Researcher: The target is Oxidation resistance protein 1 from Hamiltosporidium: MNFLRRFFKRRWNRNSDKNQAEEKIMEFQLLYNKAVYMNTILTDELITGIQDSLEQRYQMVESWDLVYSTYENGFSLKTLLACLSNKKPPYIFVCQDVNKNIFGAFFATKIEIKNSAFGKLNSFLFKFSESHSTESMENKNCTEQISANCESKVSIYRASGENTYFCLCTIDYLAFGCSDGHFGLLFNSDILSGESYPVTTFYNECLSSKQKFFIERLEVWSVDV

The starting minibinder is: MKYLKKMAERIYKRMKKTGNKIAITRRGILFELEDDKVYFMYNGKFYVLYYNEETGEYELEEL

Predicted structure:
């Protein structure tokens, strides 16, 4: 990851003009830091929408820590689980598919391979939308019609209480939500593809544009209190 | 600059405590911890924060 930085650092330890070398180090650091900022799905809008849906104690946390990303760690469920083994929940999963849909899950329990479902009612699924629904203002007796454009671009699908299949984790997949043979959000073991169906666990919609999707990027963030 | 420095100090201390190399704030500011320094961008400018053991103080520098 830091090959260019280390390469330029070694060149500065040679008998070169120190003023020129210092300018090139600063240039490299700027390019390097730009590359880091280009490698996240998270935006102000997405963070705000998810944050507003968290329990108050998690809303008070100043920052989220990156636990896993396909960019940093490669595409592998095994690697994802290894990364999570060293980091405390809650976890925020953020996925961008190849069609640029953004969606994910919040999960507040340690994740590991198990023979049964696990998790808590504070789990939820979410998806990001570029447009706000203006139809919701028609069905609600709202006194502030202007405020429709102030609504979050993030749709939240909270656990319904209808079943307890919040998370299923096997060597073959990681999934959130399950009913009638379908998964609310599933990542295959290669982290190259997944699926999303409506399930009674969360009463979610399909989170992508299609039930089966290809993953462009997956990130997992920890909200450590 | 004083507010920015205090924010960066808090994030640095948290990242050192948790052992995480990358963190993001509520406002989307990314921090990277490397070589006992944190690097971040704010308002289009790049910064580094580190602890100066000689002075016993944190230093914030624009890159």
């Amino acid at each position: 990851m830091n090959f260019l930085r280390r390469f330029f650092k070694r060149r500065w330890n040679r008998n070169s003009d120190k003023n020129q070398a210092e300018e090139k180090i600063m240039e490299f650091q700027l390019l390097y830091n730009k590359a880091v900022y280009m490698n996240t799905i998270l935006t102000d809008e997405l963070i705000t929408g998810i944050q507003d849906s968290l329990e108050q104690r998690y809303q008070m946390v100043e920052s989220w820590d990156l636990v896993y990303s396909t960019y940093e760690n490669g595409f592998s469920l095994k690697t994802l689980l290894a990364c999570l083994s060293n980091k405390k929940p809650p976890y925020i999963f953020v996925c961008q598919d190849v069609n640029k849909n953004i969606f994910g899950a919040f999960f507040a329990t340690k994740i590991e391979i198990k023979n049964s479902a696990f998790g808590k009612l504070n789990s939820f699924l979410f998806k990001f939308s570029e447009s706000h629904s203006t139809e919701s203002m028609e069905n609600k007796n709202c006194t502030e019609q202007i405020s429709a454009n102030c609504e979050s671009k993030v749709s939240i699908y909270r656990a319904s209480g209808e079943n307890t299949y919040f998370c299923l984790c096997t060597i073959d997949y990681l999934a959130f939500g399950c009913s009638d043979g379908h998964f609310g959000l599933l990542f295959n073991s290669d982290i190259l593809s997944g699926e999303s169906y409506p399930v009674t666990t969360f009463y979610n919609e399909c989170l992508s544009s299609k039930q089966k999707f290809f993953i462009e990027r997956l990130e997992v963030w920890s909200v450590d209190v | 600059m004083k507010y920015l420095k205090k924010m960066a100090e808090r994030i640095y201390k948290r990242m050192k405590k948790t052992g995480n190399k990358i963190a993001i704030t509520r406002r989307g500011i990314l921090f990277e911890l490397e070589d006992d320094k944190v690097y971040f961008m704010y308002n289009g400018k790049f910064y580094v924060l580190y602890y100066n053991e000689e002075t016993g103080e944190y230093e914030l520098e624009e890159l």

Modeller: All structures and outcomes here are computed rather than measured, with binding predicted from a model's score for the interface.

Researcher: What does L63→Q do at the binder's C-terminus?

Modeller: It ranks about the same. L63 has no consistent partner, and glutamine only grazes the target's W12. The binder settles a little differently, bringing its E34 against the target's N2, while its R14 loses a hydrogen bond to the backbone of the target's S63. The starting design remains the current lead.

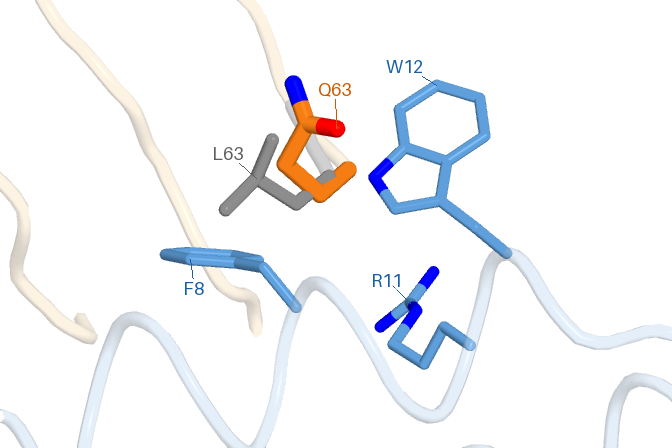
L63→Q near the target's F8, R11 and W12, with the old binder laid onto the new pose, the old side chain gray, the new one orange and target residues blue. The close-ups each come from a single predicted structure, whose polar contacts are dashed; the text goes by what most predictions agree on, which may be fewer bonds.

Researcher: And R14→L, in the binder's first helix?

Modeller: That mutant ranks far worse. Arginine forms a salt bridge with the target's D65 and hydrogen bonds to its S63 and the backbone of D224. A leucine side chain can do none of this, which probably explains why the model cannot place the binder with confidence. R14 stays.

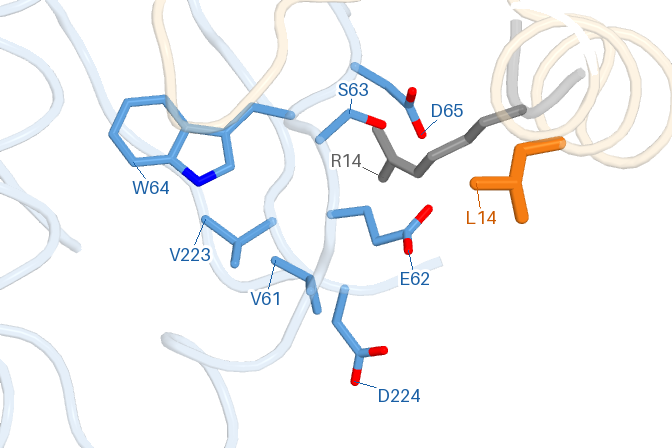
R14→L beside the target's S63, D65 and D224.

Researcher: How about I24→V, in the first strand?

Modeller: It ranks lower, so isoleucine is kept. I24 nestles among the target's L42, I47 and W221 while its backbone pairs with that of W64. Valine is one carbon smaller and may underfill this hydrophobic pocket, but the mutant's placement is too uncertain to tell.

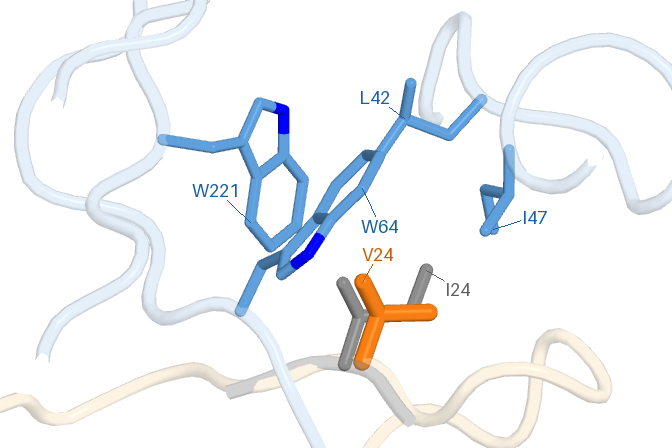
I24→V among the target's L42, I47, W64 and W221.

Researcher: What happens with F46→K, in the fourth strand?

Modeller: The ranking hardly moves. The phenylalanine has no lasting contact in this design, whereas lysine lies against the target's Y32. The binder's I22 and L30 gain contacts with the target's W221 and T40, respectively, and its R14 loses the bond to the target's S63 backbone. With no net benefit, the edit is left behind.

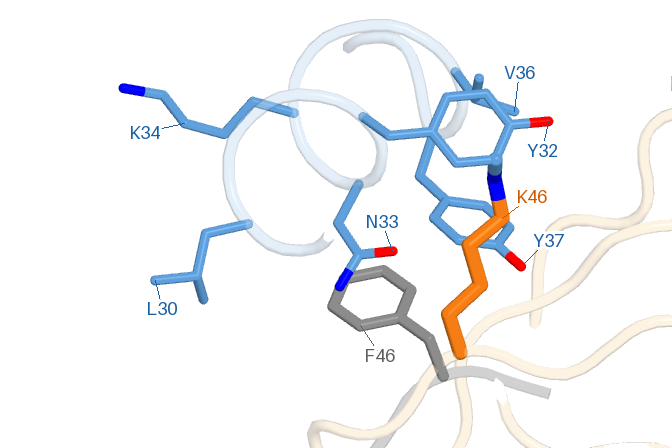
F46→K near the target's Y32, N33 and V36.

Researcher: Does M7→L, in the first helix, make a difference?

Modeller: It ranks level with the current lead and is not adopted. Methionine brushes the target's E62, and leucine rests more fully against it. The binder also moves, bringing its F46 to the target's Q29. A hydrophobic side chain may simply have little to gain beside a glutamate.

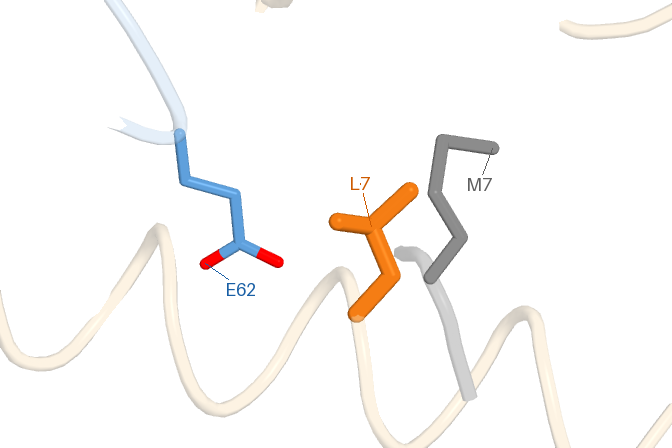
M7→L next to the target's E62.

Researcher: What about E32→M, in the second strand?

Modeller: This one ranks better and becomes the current lead. Glutamate has no regular partner, but methionine lies across L31 and Y32 on a target helix, a nonpolar surface that plausibly suits its flexible, uncharged chain. The binder repositions too: its T18 hydrogen bonds to the target's D65, its I22 meets the target's W221, and its R26 forms a salt bridge with the target's D52. These may share in the gain.

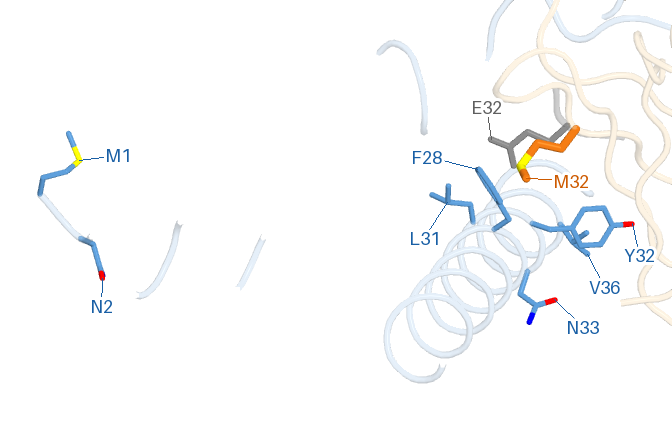
E32→M by the target's F28, L31 and Y32.

Researcher: With M32 in place, how does I24→L fare?

Modeller: It is far inferior by the score, and I24 is retained. No reliable arrangement of the complex emerges. Leucine matches isoleucine in size but branches farther from the backbone and favors strands less. Taken with valine, this suggests that the pocket formed by the target's L42, I47 and W221 selects for both size and shape.

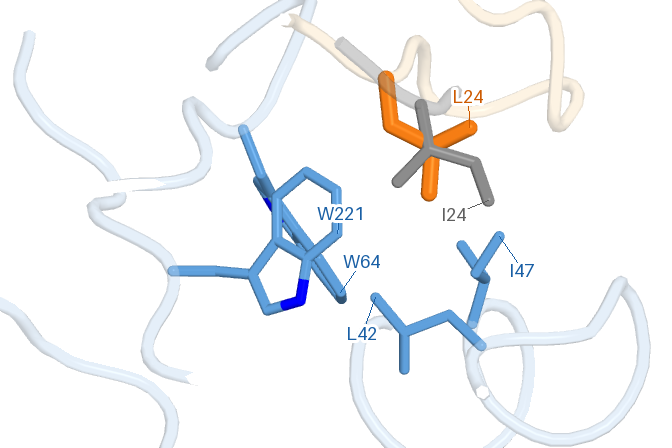
I24→L with the target's L42, I47, W64 and W221.

Researcher: And R10→G, in the first helix?

Modeller: The mutant ranks worse, so R10 remains. Arginine leans on the target's E62 and forms a salt bridge with it, and glycine loses that contact altogether. The binder's L30 also parts from the target's A35. The missing charge pair is a likely cause, though glycine may also loosen the helix.

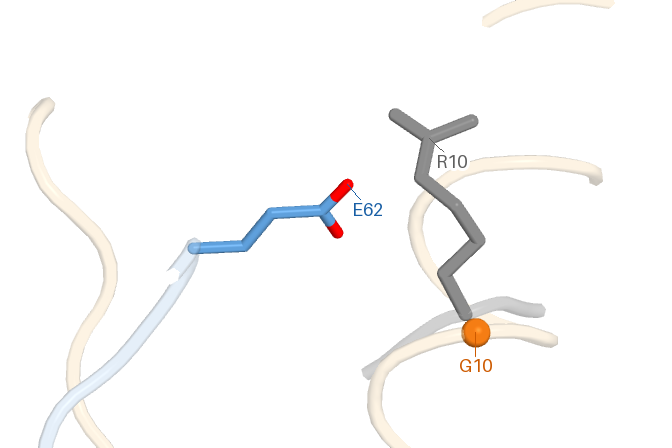
R10→G opposite the target's E62.

Researcher: What comes of N20→R, in the loop after that helix?

Modeller: It ranks lower and is dropped. Asparagine hydrogen bonds to the target's D65 and K87. Arginine still touches both, but without those bonds, and it puts a positive charge close to K87. The binder's K21 likewise ends up near the target's R5, and the binder's L30 and M41 lose contacts with the target's A35 and Y32. Charge repulsion may be part of the cost.

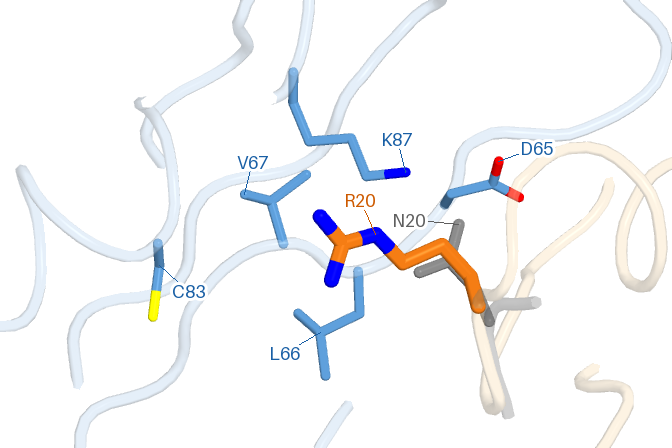
N20→R near the target's D65, V67 and K87.

Researcher: How does R14→M compare?

Modeller: It ranks much worse, and arginine stays. In the current lead, R14 pairs with the target's D65 and hydrogen bonds to the backbone of its D224. With methionine, the binder's position becomes uncertain. Since leucine also falls so far, this site seems to need a positive charge or hydrogen-bond donor, which a long nonpolar chain cannot supply.

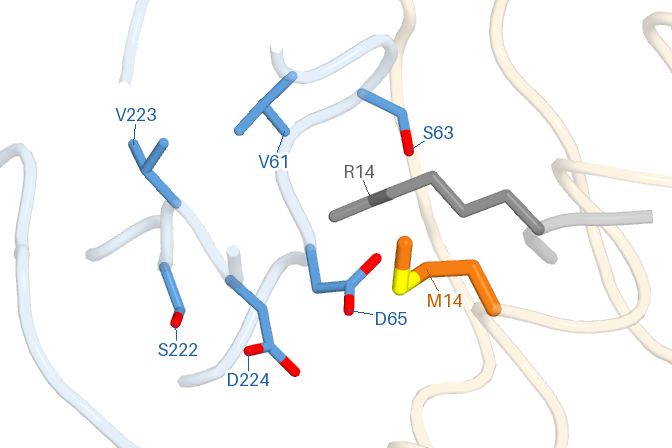
R14→M facing the target's S63, D65 and D224.

Researcher: What about M32→K?

Modeller: Lysine is inferior by the score, so methionine is kept. The contact with the target's L31 and Y32 disappears, although the binder's R26 gains backbone pairing with the target's E62. Neither glutamate nor lysine engages the L31 and Y32 patch, which suggests it prefers a hydrophobic partner to either charge.

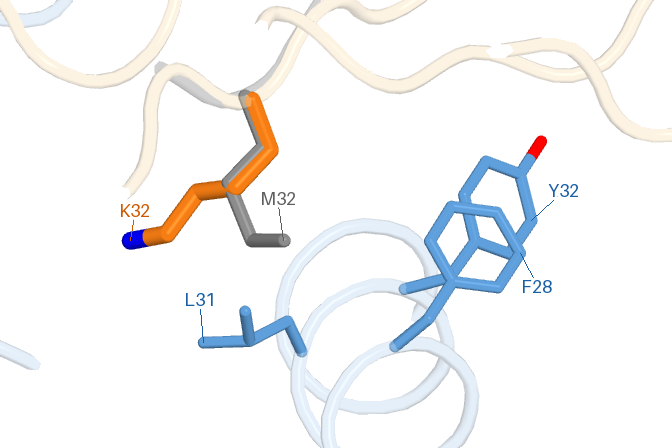
M32→K near the target's F28, L31 and Y32.

Researcher: And F46→L?

Modeller: The rank is essentially unchanged, and the edit is not taken up. In the current lead, F46 rests on the target's F28, Q29 and Y32, while the smaller leucine reaches only F28. The binder's R26 trades its salt bridge with the target's D52 for backbone pairing with E62. Given the earlier lysine result, the ring seems dispensable.

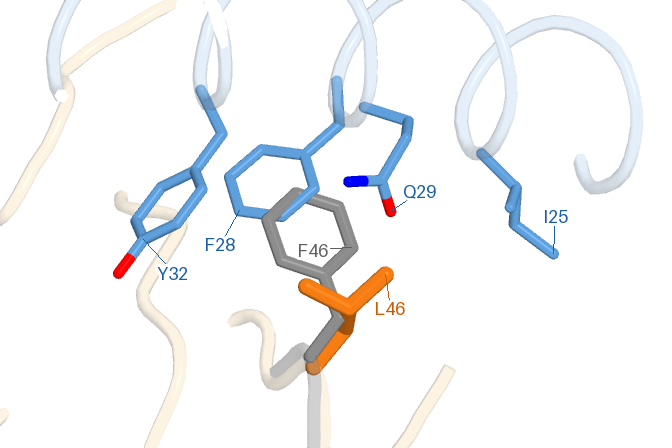
F46→L against the target's F28, Q29 and Y32.

Researcher: What happens when R14→K comes together with K37→Y, in the third strand?

Modeller: That mutant ranks far higher, and both edits enter the current lead. K14 gives up the salt bridge with the target's D65 but hydrogen bonds to the backbones of its S63 and D224 and lies against D224. Unlike leucine or methionine, it remains a positively charged donor.

At binder position 37, lysine has no stable partner, whereas tyrosine meets the target's F3. The binder's V48 and Y50 also close around F3, and its E34 reaches the target's L31. Burying F3 in a largely aromatic cluster could well help, but neither edit appears alone, so the credit cannot be divided.

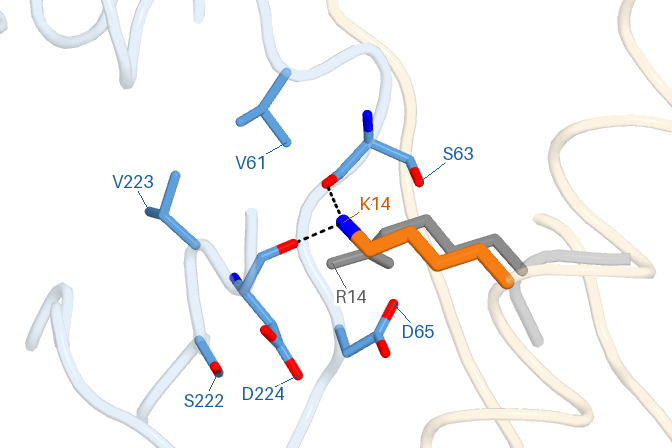
R14→K beside the target's S63, D65 and D224.

Researcher: How does N20→L do on that background?

Modeller: It ranks on a par with the current lead, which keeps N20. The hydrogen bonds to the target's D65 and K87 give way to close contact with its D65, L66, V67 and K87. That broader fit may compensate, and leucine avoids the like-charge approach seen with arginine.

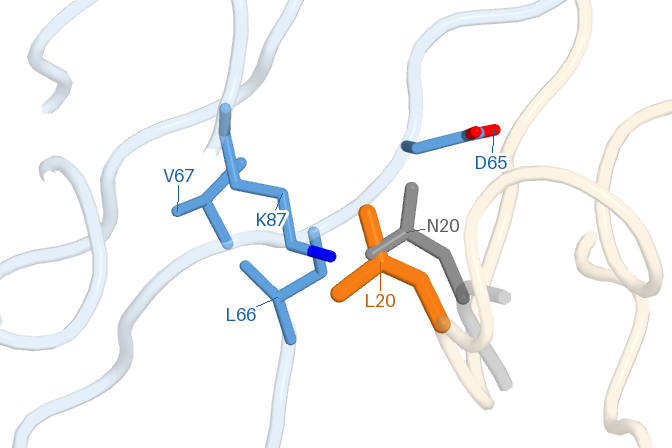
N20→L along the target's D65, L66, V67 and K87.

Researcher: What about T18→K, near the end of the first helix?

Modeller: It is superior by the score and is carried forward as the current lead. Threonine's hydrogen bond to the target's D65 is lost, but the backbone bond to its K87 survives. Lysine reaches the target's C-terminus, forming a salt bridge with D224 and a hydrogen bond to the backbone of V225. A long, positive side chain plausibly suits that acidic tail. Meanwhile, the binder's K14 moves its packing from the target's D224 to V225, and the binder's E34 leaves the target's L31.

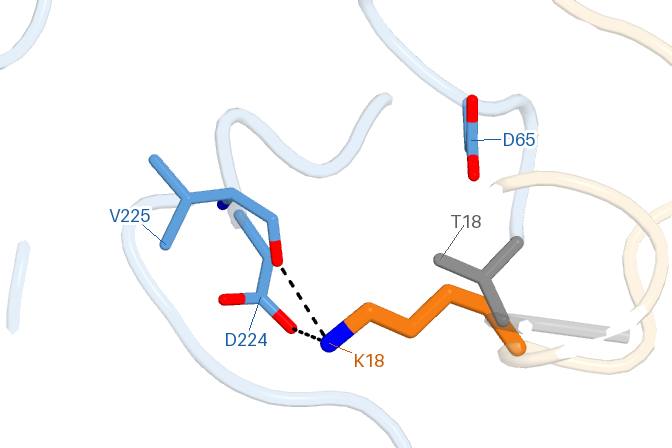
T18→K with the target's D65, D224 and V225.

Researcher: And R27→K, in the loop after the first strand?

Modeller: The two rank about equally, so R27 stays. Both side chains are positive and only skim the target's D44, leaving the interface much as it is.

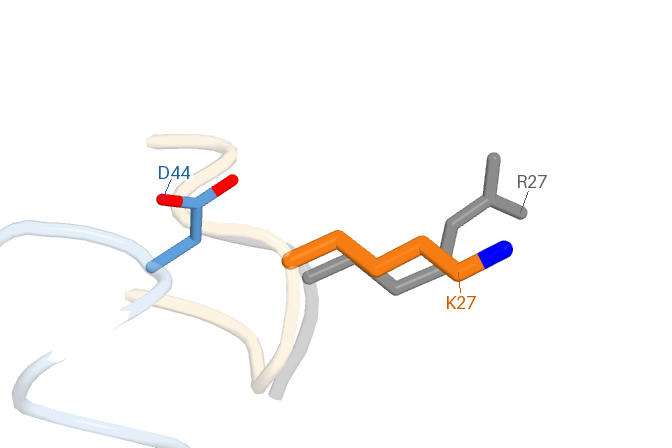
R27→K near the target's D44.

Researcher: Which design is best overall?

Modeller: The one carrying E32→M, R14→K, K37→Y and T18→K. It ranks far better than the start, and its interface is predicted with confidence. Its sequence is: MKYLKKMAERIYKKMKKKGNKIAITRRGILFMLEDDYVYFMYNGKFYVLYYNEETGEYELEEL

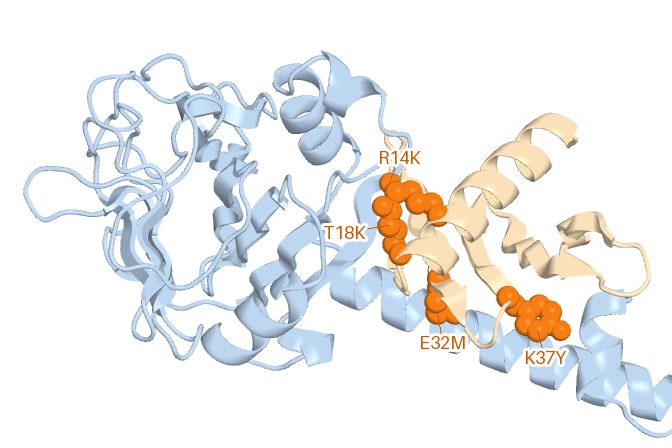
The whole final complex, with the target pale blue, the binder pale orange and the side chains that differ from the start as orange spheres.

Researcher: So what does this target want from a binder?

Modeller: The predictions favor a binder strand that pairs with the target's W64 and L66 through binder I24 and I22. Isoleucine is preferred at 24, where it fits among the target's L42, I47 and W221 and even valine or leucine ranks lower.

Along the binder's first helix, they favor positive side chains: R10 for the target's E62, lysine or arginine at 14 for the region around its S63 and D224, and K18 for its acidic C-terminus. Binder position 20 accepts asparagine or leucine.

On the binder's sheet, they favor hydrophobic cover, with M32 over the target's L31 and Y32. The best design also gathers Y37, V48 and Y50 around the target's F3, although the benefit of Y37 is seen only together with K14. The substitutions at binder positions 7, 27, 46 and 63 matter little.

For predicted binding, avoid nonpolar side chains at binder position 14, glycine at 10, charged residues at 32, and arginine at 20, next to the target's K87.